# Editing a nanobody against a phosphopantetheine attachment site

The surface covered by this nanobody was a mostly helical face and a neighbouring loop, with hydrophobic and charged side chains lying close together. It belonged to a phosphopantetheine attachment site protein from Eubacteriales, possibly one domain of a longer chain.

Target sequence: MEIKQVILKILSSNTEIGEKIHNIKEDESLLDYGMDSLQMMRTVVEIEKALDFKFCDEDLLTANFTSIGSILASVKSVLSDTENN

Starting nanobody: QVQLVESGGGVVQAGGSLRLSCAASGSTSGIQIMAWYRQAPGNVRRLVAAITRSKSLMNYEDSVRGRFTISRDNAENTVSLQMNSLKPEDTAIYYCNVELYGPEDGRFTESWGQGTQVTVSS

This is the structural model for those sequences.
């Protein structure tokens, strides 16, 4: 399963966005669709468990998890850092 | 299934400090998020701070950022809230909250403590 599809599934199941996630552009703010900070924390937990990795502190700024695109970029950043470690 | 016991509340003068502690017992292996909420008289319960099991994410209410610090001890299944530079507006009942992740159904469930009173006198 592609990384983006994993993220979309997690967002669909753990937020009130639901099926609307498929109609949201990558640069649109998820806050405008009802995501709150706790749902964001749940999303982080699920991504770490689903992809079996750990975000570093620099990747875990709240602003980095407000859109599909920023979440995807944060995941790719961790995967790149993991390969360098 | 999970039982939460808060401690550390009390009465303190403005500018002072308190440290809240919450111990989780029972079926604790699924706990992923630990949090503190507070409820001032006449208001709804609001998130104060939360921390993930990995400690990779910590979130704070804007009014407490820089003054409060959340921490957790995964071996002891405890979460603490260090409260510095306390103000009368911090007066509230503080509640411990945990969220457990069920991998079988992919859902979070939560448990609440009974609350501990914090009173900041001017």
């Amino acid at each position: 399963m592609e990384i983006k599809q994993v993220i979309l599934k997690i967002l669909s199941s753990n937020t009130e966005i639901g099926e609307k996630i498929h109609n949201i552009k990558e640069d649109e703010s998820l806050l405008d669709y009802g995501m709150d900070s706790l749902q964001m924390m749940r999303t982080v937990v699920e991504i770490e468990k689903a992809l079996d990795f750990k975000f570093c502190d620099e990747d875990l700024l709240t602003a980095n998890f407000t859109s599909i695109g920023s979440i995807l970029a944060s995941v790719k950043s961790v995967l790149s850092d993991t390969e360098n470690n | 299934q999970v039982q939460l016991v808060e401690s550390g509340g009390g009465v303190v003068q403005a500018g002072g400090s308190l440290r809240l502690s919450c111990a989780a017992s029972g079926s604790t292996s699924g706990i992923q998020i630990m949090a503190w909420y507070r409820q001032a008289p006449g208001n709804v319960r609001r998130l104060v701070a939360a921390i993930t099991r990995s400690k990779s994410l910590m979130n704070y209410e804007d009014s407490v950022r820089g003054r409060f610090t959340i921490s957790r001890d995964n071996a002891e299944n405890t979460v603490s809230l260090q409260m510095n530079s306390l103000k009368p507006e911090d007066t509230a009942i503080y509640y411990c909250n945990v969220e457990l992740y069920g991998p079988e159904d992919g859902r979070f469930t939560e448990s609440w403590g009974q609350g501990t009173q914090v009173t900041v006198s001017s």

All structures and outcomes here were computed, and none was measured in an assay. Residues are numbered sequentially along each chain, without an antibody numbering scheme. Each variant was made from the running best and compared with it, beginning with the starting nanobody, which could not be placed reliably on the target.

## Gln32Tyr

The first edit replaced the binder's Gln32, in CDR1, which had no dependable contacts, with an aromatic residue. Predicted affinity fell. The placement remained uncertain, so no contact could explain the loss.

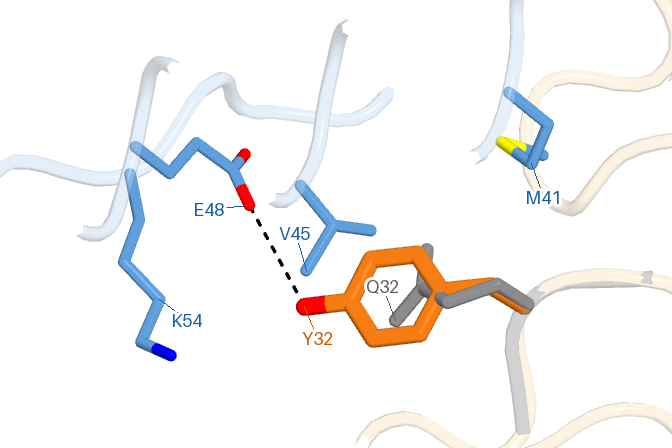
Gln32Tyr near target Met41, Val45, Glu48 and Lys54, with the old binder laid onto the new pose (old side chain gray, new orange, target residues blue). Dashes in these pictures mark polar contacts in a single prediction; the text goes by what most predictions agree on, which may be fewer bonds.

## Phe108Asp

In CDR3, Phe108, also without known partners, gave way to a small acid. Predicted binding was about the same, and the nanobody still had no settled position.

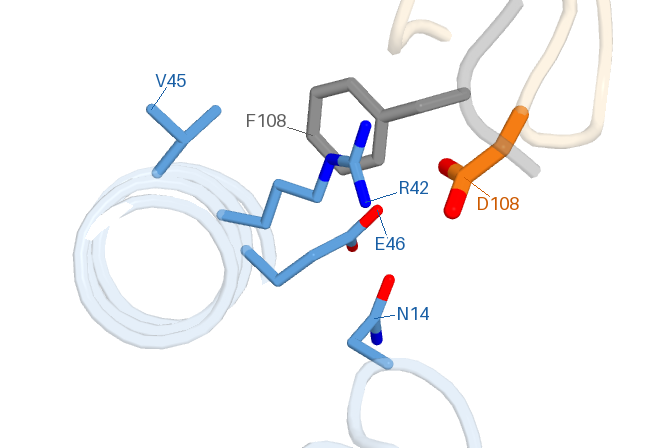
Phe108Asp with target Asn14, Arg42, Val45 and Glu46.

## Phe108Tyr

This edit kept the same ring and added a hydroxyl group. The variant was predicted to bind more weakly, with no reliable pose to show why.

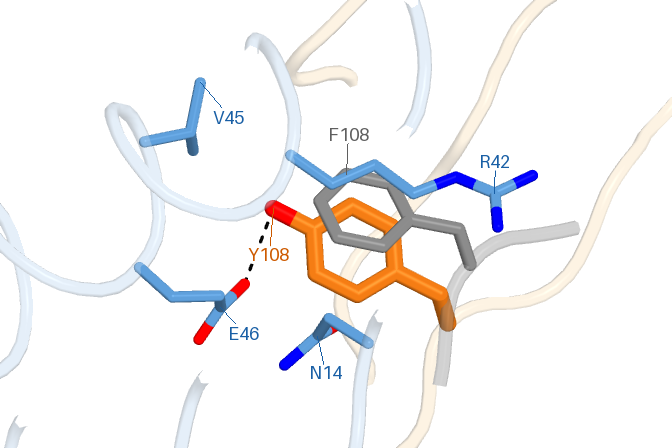
Phe108Tyr with target Asn14, Arg42, Val45 and Glu46.

## Ile33Ala + Tyr101Trp

The binder's Ile33 in CDR1 was shortened and Tyr101 in CDR3 enlarged, neither having established contacts. The modelled interface deteriorated. The pose stayed unresolved, and the two effects could not be separated.

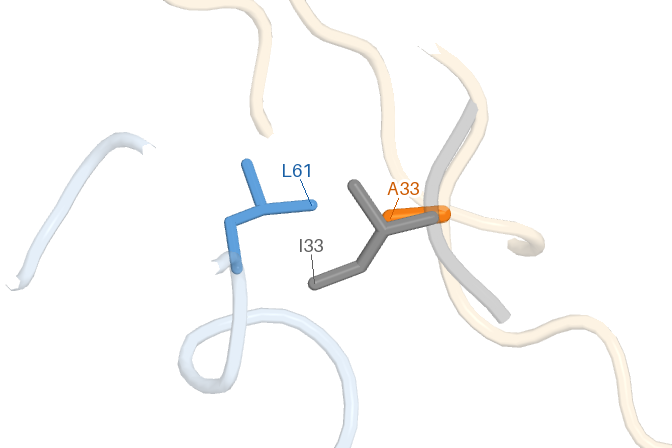
Ile33Ala and target Leu61, with the old binder laid onto the new pose.

## Tyr101Asp

Tyr101 alone was next exchanged for aspartate. Predicted affinity held level. With the placement still in doubt, this said little about what the position needed.

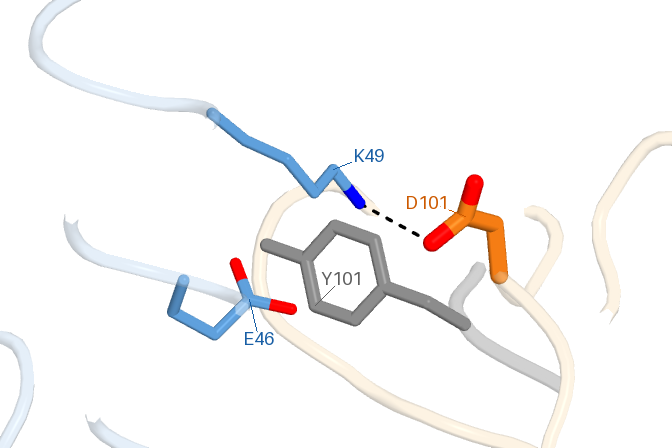
Tyr101Asp with target Glu46 and Lys49.

## Gln32Glu

Here the amide of Gln32, still without defined partners, became a carboxylate of similar size. Predicted affinity rose, and the variant became the running best.

A credible pose now emerged, in which Glu32 lay against the target's Val45 and Lys49 and formed a salt bridge with the lysine. That charge pairing, unavailable to glutamine or tyrosine, probably helped locate the nanobody on the helix.

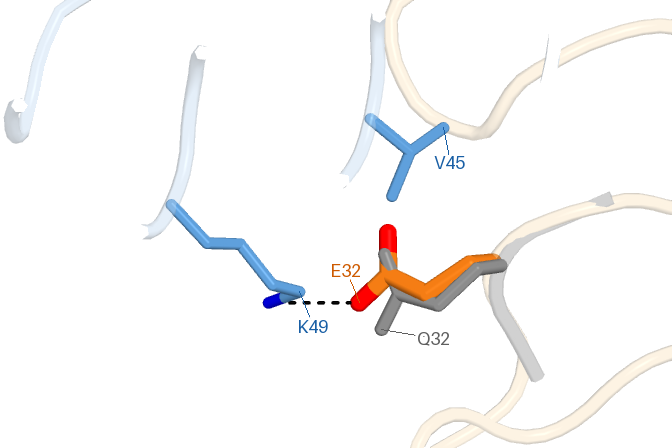
Gln32Glu with target Val45 and Lys49.

## Phe108Tyr in the Glu32 background

The binder's Phe108, now resting on the target's Arg42 and Val45, was again changed to tyrosine. The modelled interface deteriorated, and the pose became unreliable. The hydroxyl may have been awkward to accommodate, although no contacts were available to confirm this.

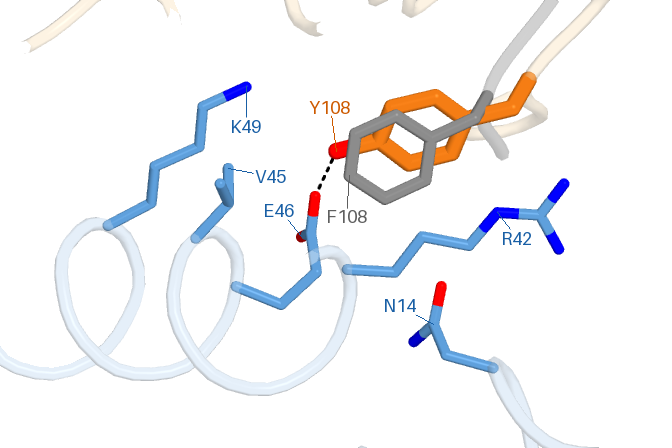
Phe108Tyr with target Asn14, Arg42, Val45, Glu46 and Lys49.

## Phe108Trp

The same phenylalanine on Arg42 and Val45 was enlarged to tryptophan. This variant was predicted to bind more tightly and was carried forward.

Trp108 kept both contacts and added a hydrogen bond to the target's Glu46. In CDR2, Ser54 and Ser56 gained hydrogen bonds to target Glu48, and Ser56 also met target Phe55. The indole probably suited the site by combining a broad nonpolar face with a hydrogen-bond donor.

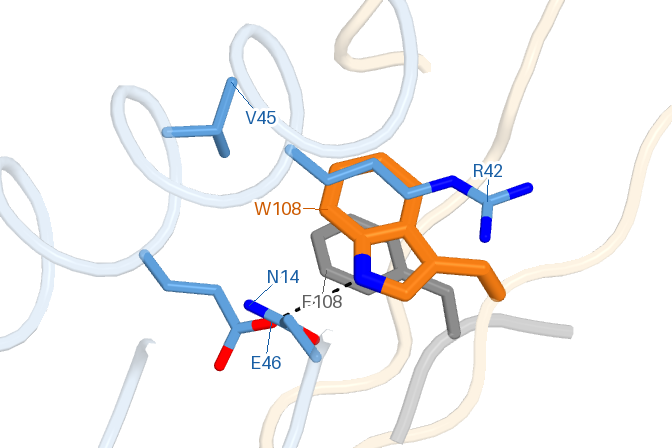
Phe108Trp with target Asn14, Arg42, Val45 and Glu46.

## Glu99Gln + Tyr101Trp

Two CDR3 residues changed together. Glu99 had touched the target's Leu38 and formed a salt bridge with Arg42, while Tyr101 had lain against Glu46 and Lys49, hydrogen bonding to the former. The modelled interface improved, and both edits entered the running best.

Gln99 stayed on Leu38 and held Arg42 through a hydrogen bond instead. Trp101 kept the tyrosine's packing partners but not its hydrogen bond. Elsewhere, the binder's Ile33 reached Leu38, and Ser54 lost its bond to Glu48. Better packing may have outweighed the polar losses, but neither edit could be credited alone.

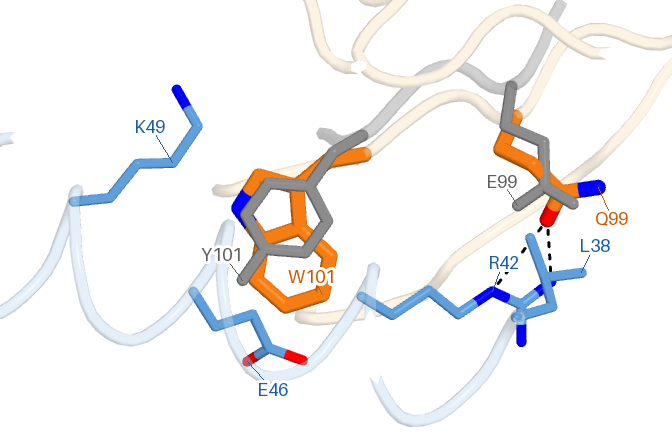
Glu99Gln + Tyr101Trp with target Leu38, Arg42, Glu46 and Lys49.

## Trp108Tyr

By now the binder's Trp108 covered the target's Arg42, Val45 and Glu46, with hydrogen bonds to Asn14 and Glu46. With tyrosine in its place, predicted affinity fell.

Tyr108 touched Asn14, Arg42 and Glu46 and still bonded to Glu46, but lost Val45 and the Asn14 hydrogen bond. Other binder–target contacts also disappeared: Glu32 packing with Lys49, Ile33 with Val45, and the Ser56 bond to Glu48. A donor for Glu46 was apparently insufficient without the indole's shape.

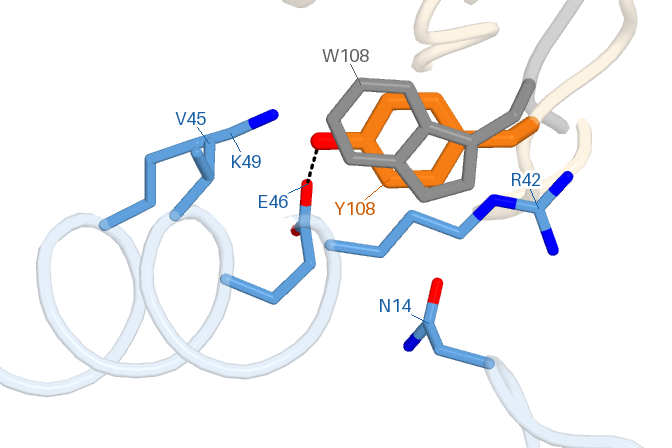
Trp108Tyr with target Asn14, Arg42, Val45, Glu46 and Lys49.

## Lys55Val

The binder's Lys55, in CDR2, had no persistent contact with the target and was changed to valine. The modelled interface was essentially unchanged, so lysine stayed. Val55 reached target Leu60 while the Ser56 bond to Glu48 vanished, and the two changes may have offset each other or mattered little.

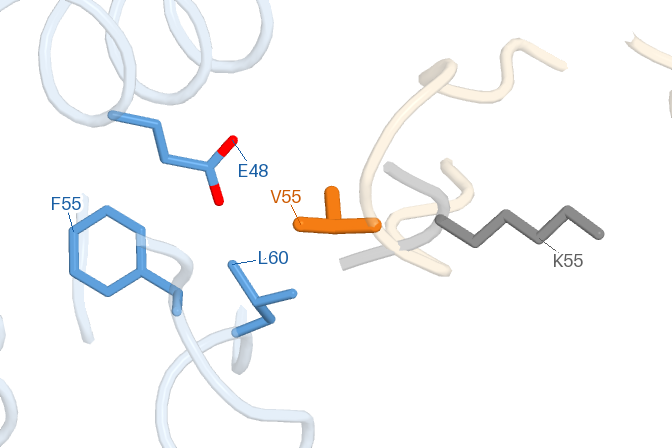
Lys55Val with target Glu48, Phe55 and Leu60.

## Ser54Lys

The binder's Ser54, which lay against the target's Lys54, was replaced by lysine. Predicted affinity hardly moved, and serine was retained. The new residue kept that contact, hydrogen bonded to the backbone of target Phe53, and used its own backbone to bond with target Lys54. Bringing like charges together may have cancelled the benefit.

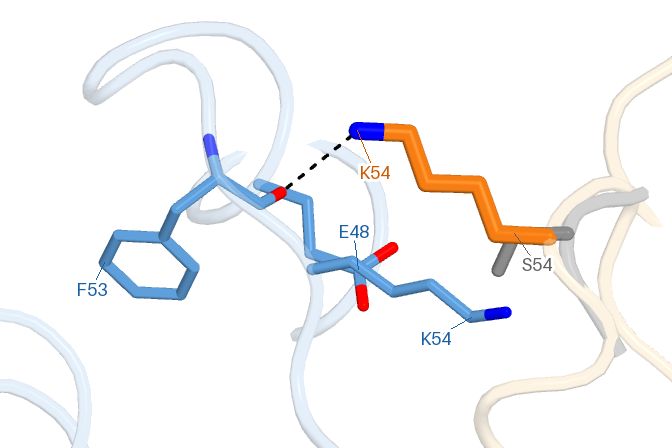
Ser54Lys with target Glu48, Phe53 and Lys54.

## Trp108Phe

Restoring phenylalanine altered the residue that covered the target's Arg42, Val45 and Glu46 and bonded to Asn14 and Glu46. The variant was predicted to bind more weakly.

Phe108 kept the packing partners but could make neither hydrogen bond, and Ser56 again lost its bond to Glu48. Together with the tyrosine results, this suggested that both the size and the polar NH of tryptophan mattered.

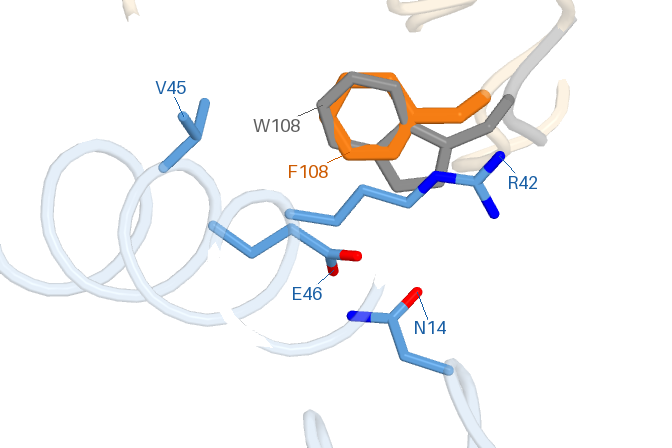
Trp108Phe with target Asn14, Arg42, Val45 and Glu46.

## Lys55Leu

The binder's Lys55, still without a regular partner, was changed to leucine. Predicted binding remained much as before, and the edit was dropped. Leu55 found no lasting contact either. The Ser56 bond to Glu48 was lost, as with valine, which suggested that this bond contributed little.

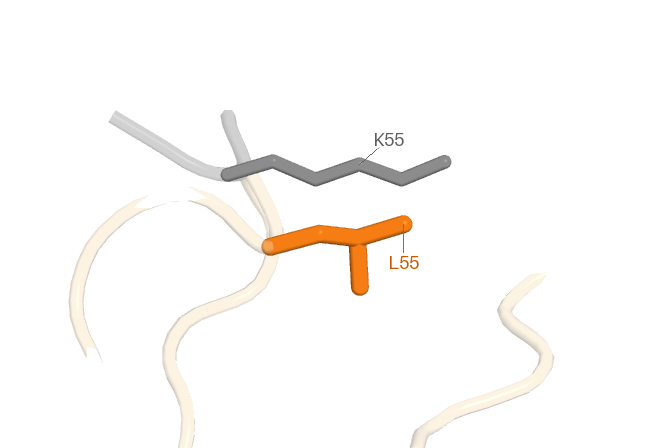
Lys55Leu, with no target residue close enough to be drawn.

## Ile33Gln

The binder's Ile33 sat among the target's Leu38, Met41, Arg42 and Val45. When it became glutamine, predicted affinity fell sharply and no trustworthy pose remained. An amide was probably a poor substitute for a branched hydrocarbon on this largely nonpolar patch.

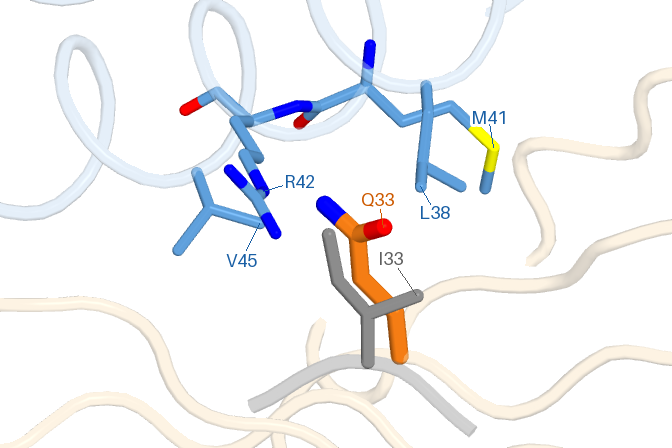
Ile33Gln with target Leu38, Met41, Arg42 and Val45.

## Ile33Tyr + Ser56Asp

This variant put tyrosine at the same patch and aspartate in place of Ser56, which had bonded to the target's Glu48 and touched Phe55. The modelled interface deteriorated severely, and the placement again became uncertain. Tyrosine may have crowded the patch, aspartate may have repelled Glu48, or both.

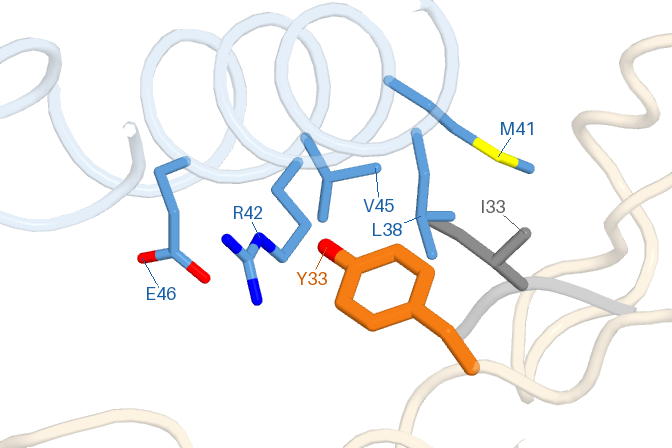
Ile33Tyr, from Ile33Tyr + Ser56Asp, with target Leu38, Met41, Arg42, Val45 and Glu46.

## Ser56Arg

The binder's Ser56, with its links to target Glu48 and Phe55, was lengthened to arginine. Predicted affinity rose, making this the running best.

Arg56 formed salt bridges with the target's Glu48 and Asp57, hydrogen bonded to the Phe55 backbone and lay against Leu60. The binder's Asn59 gained contact with target Thr62, while its Thr52 and Leu57 left target Val45 and Leu60, respectively. Arginine's reach and positive charge probably let it link the acidic groups of helix and loop region as serine could not.

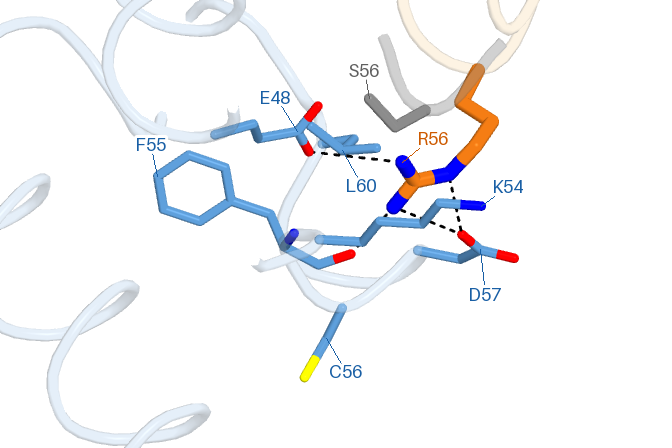
Ser56Arg with target Glu48, Phe55, Asp57 and Leu60.

## What the target wants from a binder

The best design overall carried Gln32Glu + Ser56Arg + Glu99Gln + Tyr101Trp + Phe108Trp. It was predicted to bind far more tightly than the start, although confidence in its interface was only moderate.

Final nanobody: QVQLVESGGGVVQAGGSLRLSCAASGSTSGIEIMAWYRQAPGNVRRLVAAITRSKRLMNYEDSVRGRFTISRDNAENTVSLQMNSLKPEDTAIYYCNVQLWGPEDGRWTESWGQGTQVTVSS

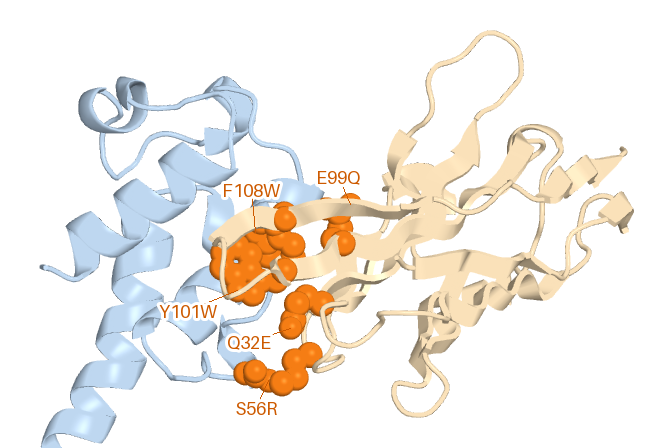
The final complex, with the target pale blue, the binder pale orange and the side chains that differ from the start as orange spheres.

The predictions favored a nonpolar centre with matched charges around it. The binder's Ile33 lay on the target's Leu38, Met41 and Arg42, with Ala50 and Leu57 also covering Met41. Toward the edges, the preferred residues were glutamate at binder position 32 for target Lys49, and arginine at 56 for target Glu48 and Asp57.

In CDR3, position 108 did best with tryptophan, which in the final model covered the target's Arg42, Val45 and Glu46 and bonded to Asn14. Gln99 and Trp101 were favored as a pair, while the edits at binder positions 54 and 55 made little predicted difference.

The predictions argued against tyrosine at binder position 32, a smaller aromatic ring at 108, and glutamine at 33. Alanine or tyrosine at 33 and aspartate at 56 were also suspect, though each was tested only alongside another edit.